Client: Which surface of the target does my binder cover? The target is a resolvase/invertase-type recombinase catalytic domain from Nocardia, and the binder is a 68-residue miniprotein.

Target: MRQRPTAIGYLRRDVSGVSWEWHEVRIRGMARRFGYDLADTVAAGSGADRSLPRLLELVRGMDVDAVITPSLVHLGGELPDDLLRLCEINTFEPEATYAARTPVRWEGYR

Starting binder: QVPLLKPEKDKNGYEKYTFKGPESEKEFAKYVEEKTKGKSPEETNRIAREKKREAIREAKEEAEKKAQ

Computed backbone of the complex, before any changes:
């Protein structure tokens, strides 16, 4: 059976600066430690790529459980509610896990 | 058992969890390594993810008991 990805790595190169390659290594390390199958790391900031809208599209399309990023600064300095409705967010500078918010269940909605 | 994670205060109300300390982080890694010896990569990943979710649940439960 083919493995399905369960996490996406995300960083902004302009935020990571000279550490961006090290940040990619640390993203992979955190994925391995927590058992996520990492799809790929999106490294924004080197062109026309835009940060959160593209990340949200990937999270929705791949249905991953988690995003791994060095810090919330890479996400704009705040936790994006739209992203937390879809998956958890993991950081390592500082280390934290932000639990996914439970979506409203439309099947039980009346 | 003593939870490996603890809830952290977040001013915006988000559920935030961290390891209690370096020993808790090592215990997490040791648990996964021991439970996944000889298992497939997919099962190893599943066990690690399930352990993390269990650690979050236990952290919430311990925090709720202390708040009583």
């Amino acid at each position: 059976m083919r493995q399905r990805p369960t996490a996406i790595g995300y960083l902004r190169r302009d935020v990571s600066g000279v550490s961006w390659e090290w940040h990619e290594v640390r993203i992979r390390g955190m994925a391995r430690r927590f058992g996520y199958d990492l799809a790929d790391t999106v490294a924004a900031g080197s062109g026309a790529d835009r940060s959160l809208p593209r990340l949200l599209e990937l999270v929705r399309g791949m249905d991953v459980d988690a995003v791994i990023t060095p810090s919330l600064v890479h996400l704009g300095g705040e936790l994006p509610d739209d992203l937390l409705r879809l998956c958890e967010i993991n950081t390592f500078e500082p280390e934290a896990t932000y639990a996914a918010r439970t979506p409203v269940r439309w099947e039980g909605y009346r | 058992q003593v939870p490996l994670l603890k809830p952290e205060k977040d001013k915006n109300g988000y559920e935030k969890y961290t390891f209690k300390g370096p020993e808790s982080e090592k215990e997490f890694a040791k648990y996964v390594e021991e439970k996944t010896k000889g298992k497939s990569p997919e099962e190893t990943n599943r066990i690690a993810r399930e352990k993390k979710r269990e650690a979050i649940r236990e952290a919430k439960e311990e925090a709720e008991k202390k708040a009583q």

Consultant: The binder's second strand pairs with the target's backbone at Thr97 and Ala99, while its two helices cover the target's Arg33 to Asp37, where a helix ends in a loop. All structures and binding changes here are computed predictions, not measurements.

Client: If the binder carried Phe28Lys+Glu42Tyr, would its binding get stronger?

Consultant: No, it is predicted to weaken sharply. Phe28, in the binder's first helix, lies against the target's Arg33 and Phe34, and Glu42, in the second, touches Gln3. The variant has no reliable placement. Putting a positive lysine beside an arginine may be costly, but the edits are not separated.

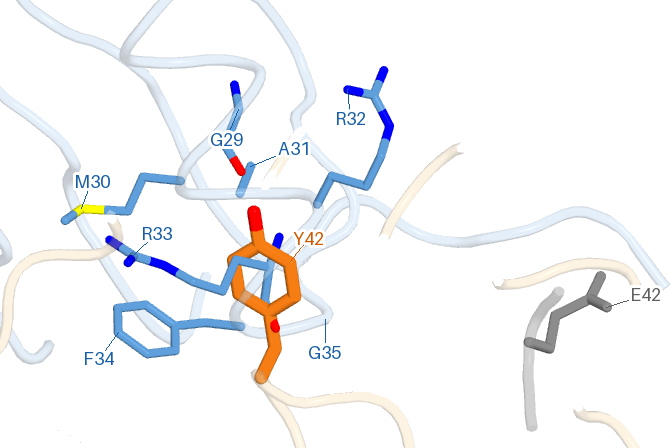
Glu42Tyr, overlaid on the earlier pose near target Arg32 to Gly35, with the old side chain gray, the new one orange and target residues blue. The close-ups each come from a single predicted structure, whose polar contacts are dashed; the text follows the consensus of the predictions, so the two can differ.

Client: Does Lys52Phe make it a weaker binder?

Consultant: Yes, much weaker in the prediction. From the second helix, Lys52 rests on the target's Phe34 and Thr97, forms a salt bridge with Glu88, and hydrogen-bonds to Asn90 and Thr97. Phenylalanine cannot make those polar links, and in this sequence nothing seems to compensate: no convincing complex emerges.

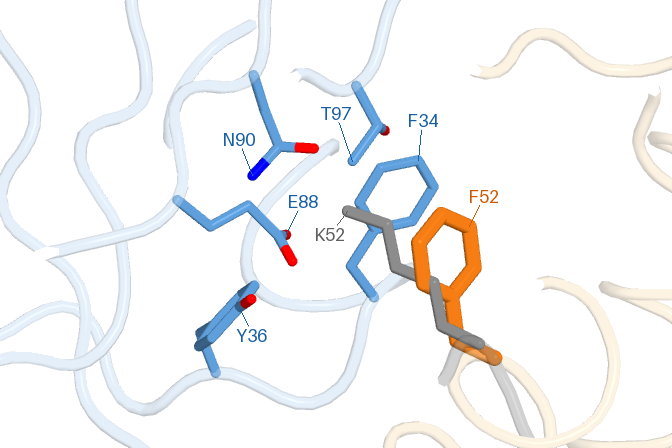
Lys52Phe with target Phe34, Tyr36, Glu88, Asn90 and Thr97.

Client: Would it bind better or worse after Arg49His?

Consultant: Better, by the prediction. Arg49, also in the second helix, lies along the target's Gly35 and Tyr36 and pairs with Asp37. Histidine gives up that salt bridge but keeps the packing, adds Pro5 and hydrogen-bonds to the Phe34 backbone. The compact ring may suit this loop better. Meanwhile, binder Asn45 loses its bond to Asp37, and binder Arg53 gains a salt bridge to Glu88. This becomes the current lead.

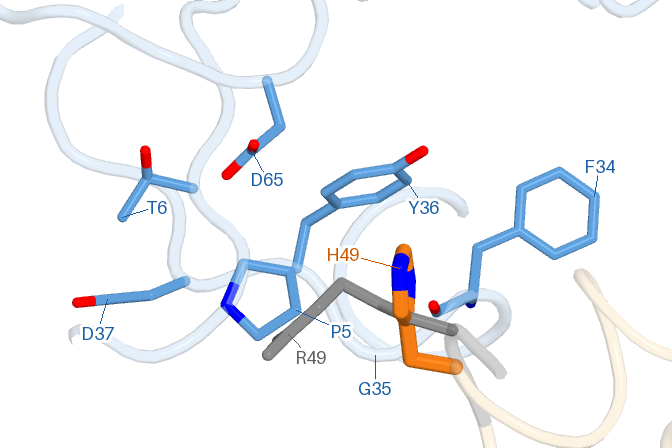
Arg49His with target Pro5 and Phe34 to Asp37.

Client: Does Phe19Tyr+Phe28Leu leave the current lead's affinity intact?

Consultant: No, predicted affinity drops steeply. Both binder phenylalanines, one on the pairing strand and one on the first helix, press against the target's Phe34. Tyr19 keeps touching Glu95 and hydrogen-bonds to Arg33 but leaves Phe34, while Leu28 only grazes Arg33. Breaking up this aromatic cluster is the likely cost.

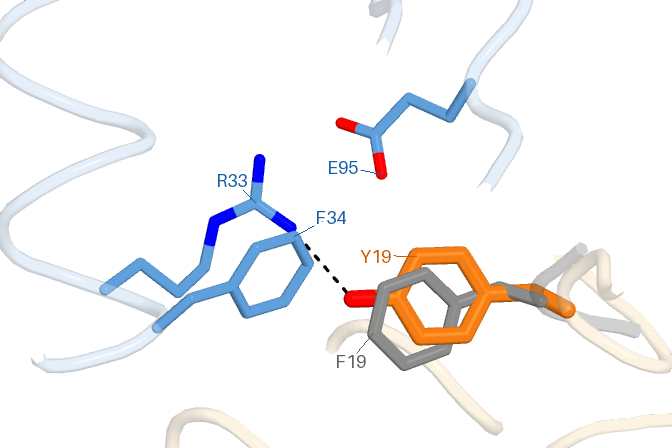
Phe19Tyr with target Arg33, Phe34 and Glu95.

Client: With Tyr14Val+Thr18Tyr, does the binder become less sticky toward the target?

Consultant: Yes, it is expected to be far less sticky. On the pairing strand, Tyr14 covers the target's Leu79, Leu84 and Arg101 and hydrogen-bonds to Asp81. Valine keeps the leucines and touches Tyr98, but loses Arg101 and Asp81. Further along, Thr18 sits against target Ala96, which the bulkier tyrosine only brushes. Either change could be responsible.

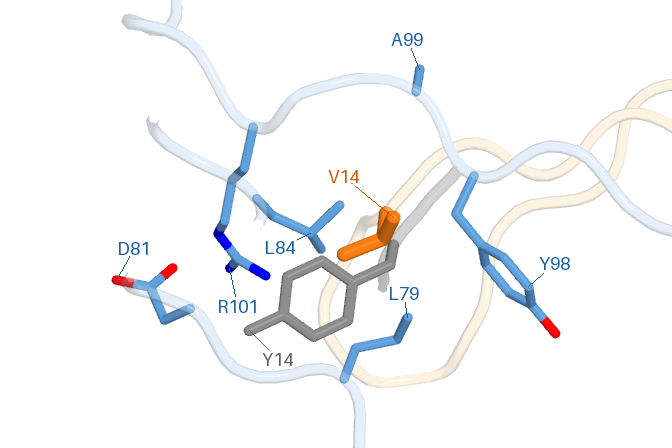
Tyr14Val with target Leu79, Asp81, Leu84, Tyr98 and Arg101.

Client: Is Glu15Tyr worth synthesizing if my goal is tighter binding?

Consultant: Probably not; predicted binding looks unchanged. This strand position holds the target's Ala99 through a backbone hydrogen bond, which tyrosine makes just as glutamate does. The current lead stays.

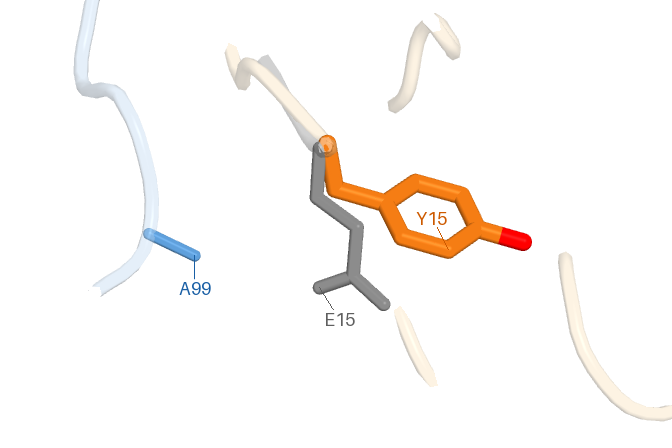
Glu15Tyr with target Ala99.

Client: If it carried Glu15Asp+Glu42Thr, would binding get stronger?

Consultant: No, it should stay about the same in the model. Asp15 preserves the backbone bond to the target's Ala99. Thr42 replaces the current lead's salt bridge to target Arg4 with simple packing, so that charge pair seems dispensable. Neither edit is kept.

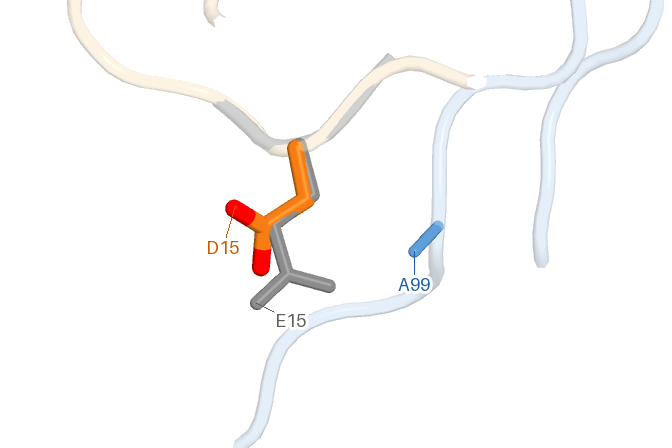
Glu15Asp with target Ala99.

Client: Does Glu25Val+Ala48Glu make it a weaker binder?

Consultant: Yes, it is predicted to be far weaker. Glu25, in the first helix, forms a salt bridge with the target's Arg33, which valine hardly reaches. Ala48, in the second helix, skims the target's Arg32 to Gly35, and glutamate there contacts Gly35. The lost charge pair, or a larger charged group in a close fit, could explain the drop.

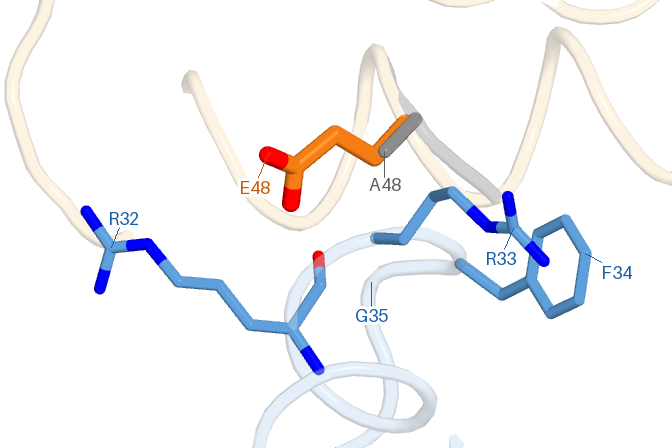
Ala48Glu with target Arg32 to Gly35.

Client: Would it bind better or worse after Tyr14Phe+Arg53Asn?

Consultant: Worse, according to the prediction. Phe14 retains the packing on the target's Leu79, Leu84 and Arg101, but has no hydroxyl for Asp81. On the second helix, Asn53 loses arginine's salt bridge to target Glu88. Both edits remove a link to an acidic residue, and their costs cannot be told apart.

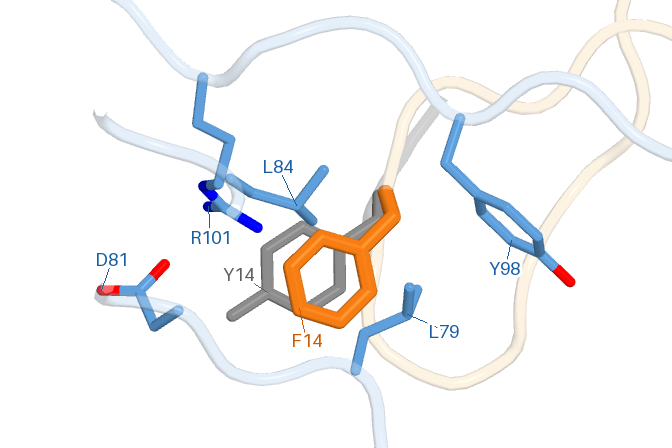
Tyr14Phe with target Leu79, Asp81, Leu84 and Arg101.

Client: Does Lys16Ile+Lys52Phe leave affinity intact?

Consultant: Predicted affinity actually increases, making this the current lead. On the pairing strand, Ile16 keeps lysine's contact with the target's Tyr98 and lets go of Ala96. Phe52 trades lysine's polar links for packing against target Phe34, Tyr36 and Thr97.

Client: Why does Lys52Phe fare differently than in round two?

Consultant: Its surroundings differ. His49 is now present, and in the design it enters, binder Arg53 already pairs with the target's Glu88, perhaps freeing position 52 for a ring. Isoleucine also favors strands and may contribute. The gain belongs to the pair in this background.

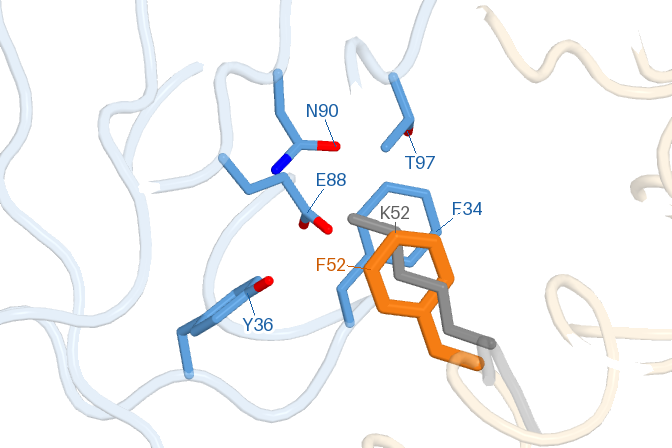
Lys52Phe with target Phe34, Tyr36, Glu88, Asn90 and Thr97.

Client: With Lys9Leu+Ala29Asp, does it become less sticky?

Consultant: No, it is predicted to become stickier. Neither original residue has a lasting hold on the target. Leu9, on the first strand, now meets the target's Trp106, and Asp29, on the first helix, joins binder Glu25 in pairing with Arg33. Binder Phe19 also regains a backbone hydrogen bond with target Glu95. Both new side chains suit their partners, and both carry forward in the current lead.

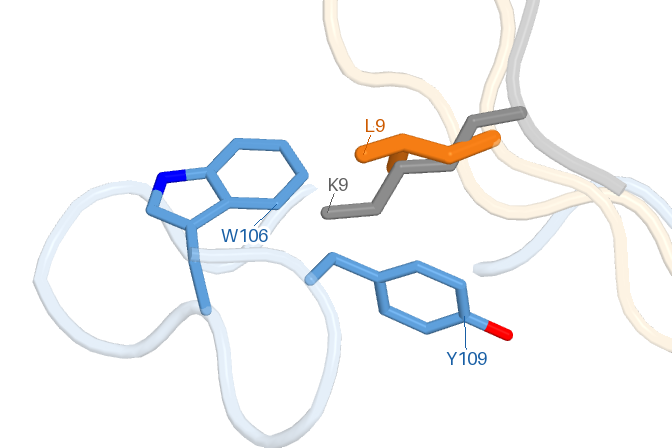
Lys9Leu with target Trp106 and Tyr109.

Client: Is Tyr14Arg+Lys60Phe worth synthesizing for tighter binding?

Consultant: No, it is predicted to bind far worse, with no dependable docking. Arginine replaces the ring covering the target's Leu79 and Leu84 and would bring positive charge near Arg101. Lys60, on the second helix, has no persistent target contact to lose. That points toward position 14, without isolating it.

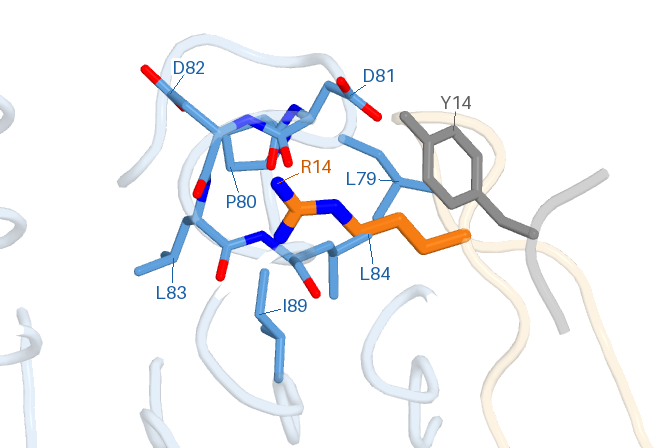
Tyr14Arg, overlaid on the earlier pose near target Leu79, Asp81 and Leu84.

Client: If it carried Ala48Met+Lys60Val, would binding get stronger?

Consultant: No, predicted binding weakens greatly instead. Met48 reaches the target's Arg33 and Val60 picks up Arg105, but binder Phe19 loses its backbone bond to Glu95, and binder Glu25 moves near that same acid. A long side chain replacing alanine may push the helix out of position, which would also fit Ala48Glu, though both come with a second edit.

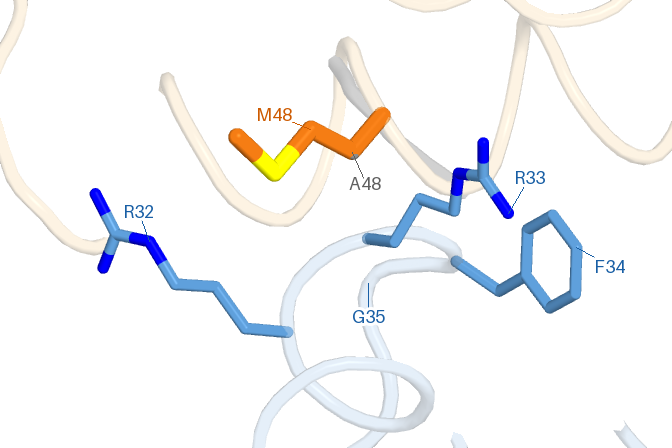
Ala48Met with target Arg32 to Gly35.

Client: Does Glu42Ile make it a weaker binder?

Consultant: No, modelled binding is about the same. In the current lead, Glu42 only skims the target's Arg4. Isoleucine sits more firmly against it, while binder Leu9 slips off target Trp106. As with threonine, this position appears tolerant, and the edit is not kept.

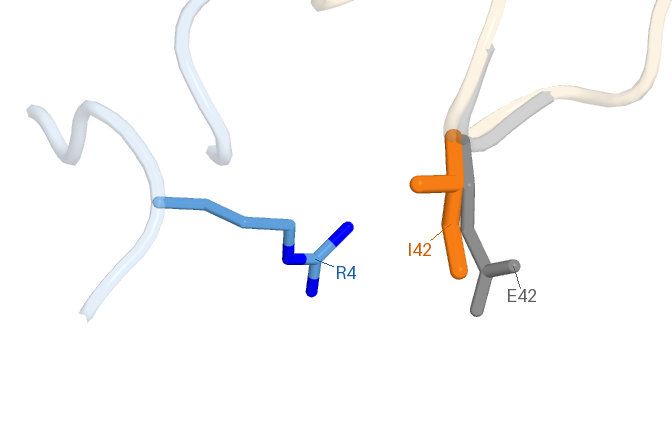
Glu42Ile with target Arg4.

Client: Would it bind better or worse after Leu9Pro?

Consultant: Neither; the prediction is similar, so leucine stays. Proline loses the first strand's contact with the target's Trp106 at no evident cost. This suggests that the gain in round eleven owes more to Asp29, or to removing Lys9, than to leucine's packing.

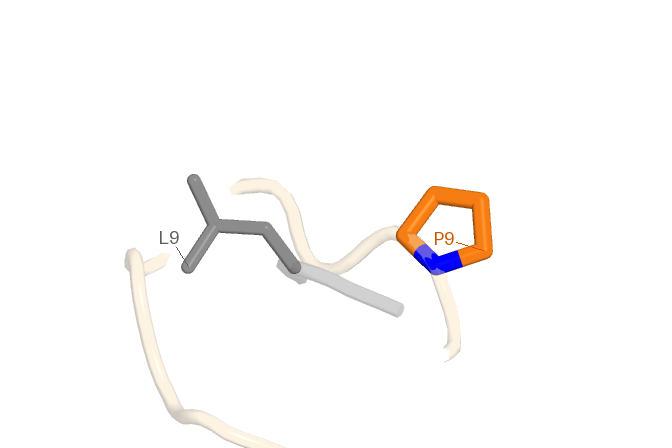
Leu9Pro, with the old binder overlaid on the new pose and no target residue close enough to draw.

Client: Does Glu8Ile+Phe19Met leave affinity intact?

Consultant: No, predicted affinity falls a long way. Position 8, on the first strand, makes no sustained target contact with either residue. Met19 still touches the target's Phe34 but loses both the packing and the backbone bond at Glu95. Binder Thr18 shifts from target Ala96 to the Glu95 backbone. Phenylalanine's flat ring may seat this end of the strand better than a flexible chain.

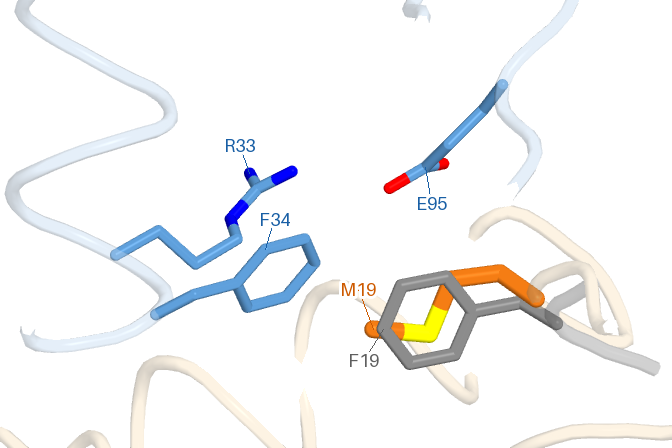
Phe19Met with target Arg33, Phe34 and Glu95.

Client: Which design comes out best overall?

Consultant: The one from round eleven, carrying Lys9Leu+Lys16Ile+Ala29Asp+Arg49His+Lys52Phe. It is predicted to bind far better than the start, with a confidently modelled interface.

Final binder: QVPLLKPELDKNGYEIYTFKGPESEKEFDKYVEEKTKGKSPEETNRIAHEKFREAIREAKEEAEKKAQ

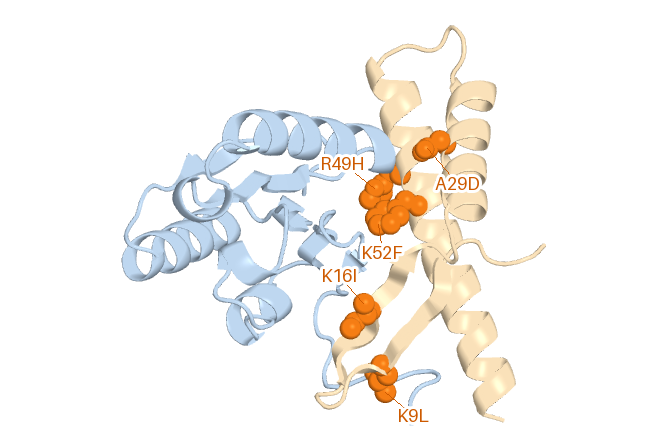
The final complex, with the target pale blue, the binder pale orange and side chains that differ from the start as orange spheres.

Client: So what does this target want from a binder?

Consultant: The predictions favor a strand paired with the target's Thr97 and Ala99, with binder Tyr14 covering the leucine patch and bonding to Asp81, and Ile16 against Tyr98. They favor aromatic rings around the target's Phe34, supplied by binder Phe19, Phe28 and Phe52, the last seen to work only alongside His49 and Ile16. His49 suits the loop at target Gly35 and is the only improvement shown by a lone edit. Charges are best complemented, with binder Glu25 and Asp29 facing target Arg33, and binder Arg53 facing Glu88.

Binder positions 9, 15 and 42 look tolerant. The predictions argue against replacing Tyr14, Phe19 or Phe28, enlarging Ala48, or removing the partners of the target's Arg33 and Glu88, though these cautions rest mostly on paired edits.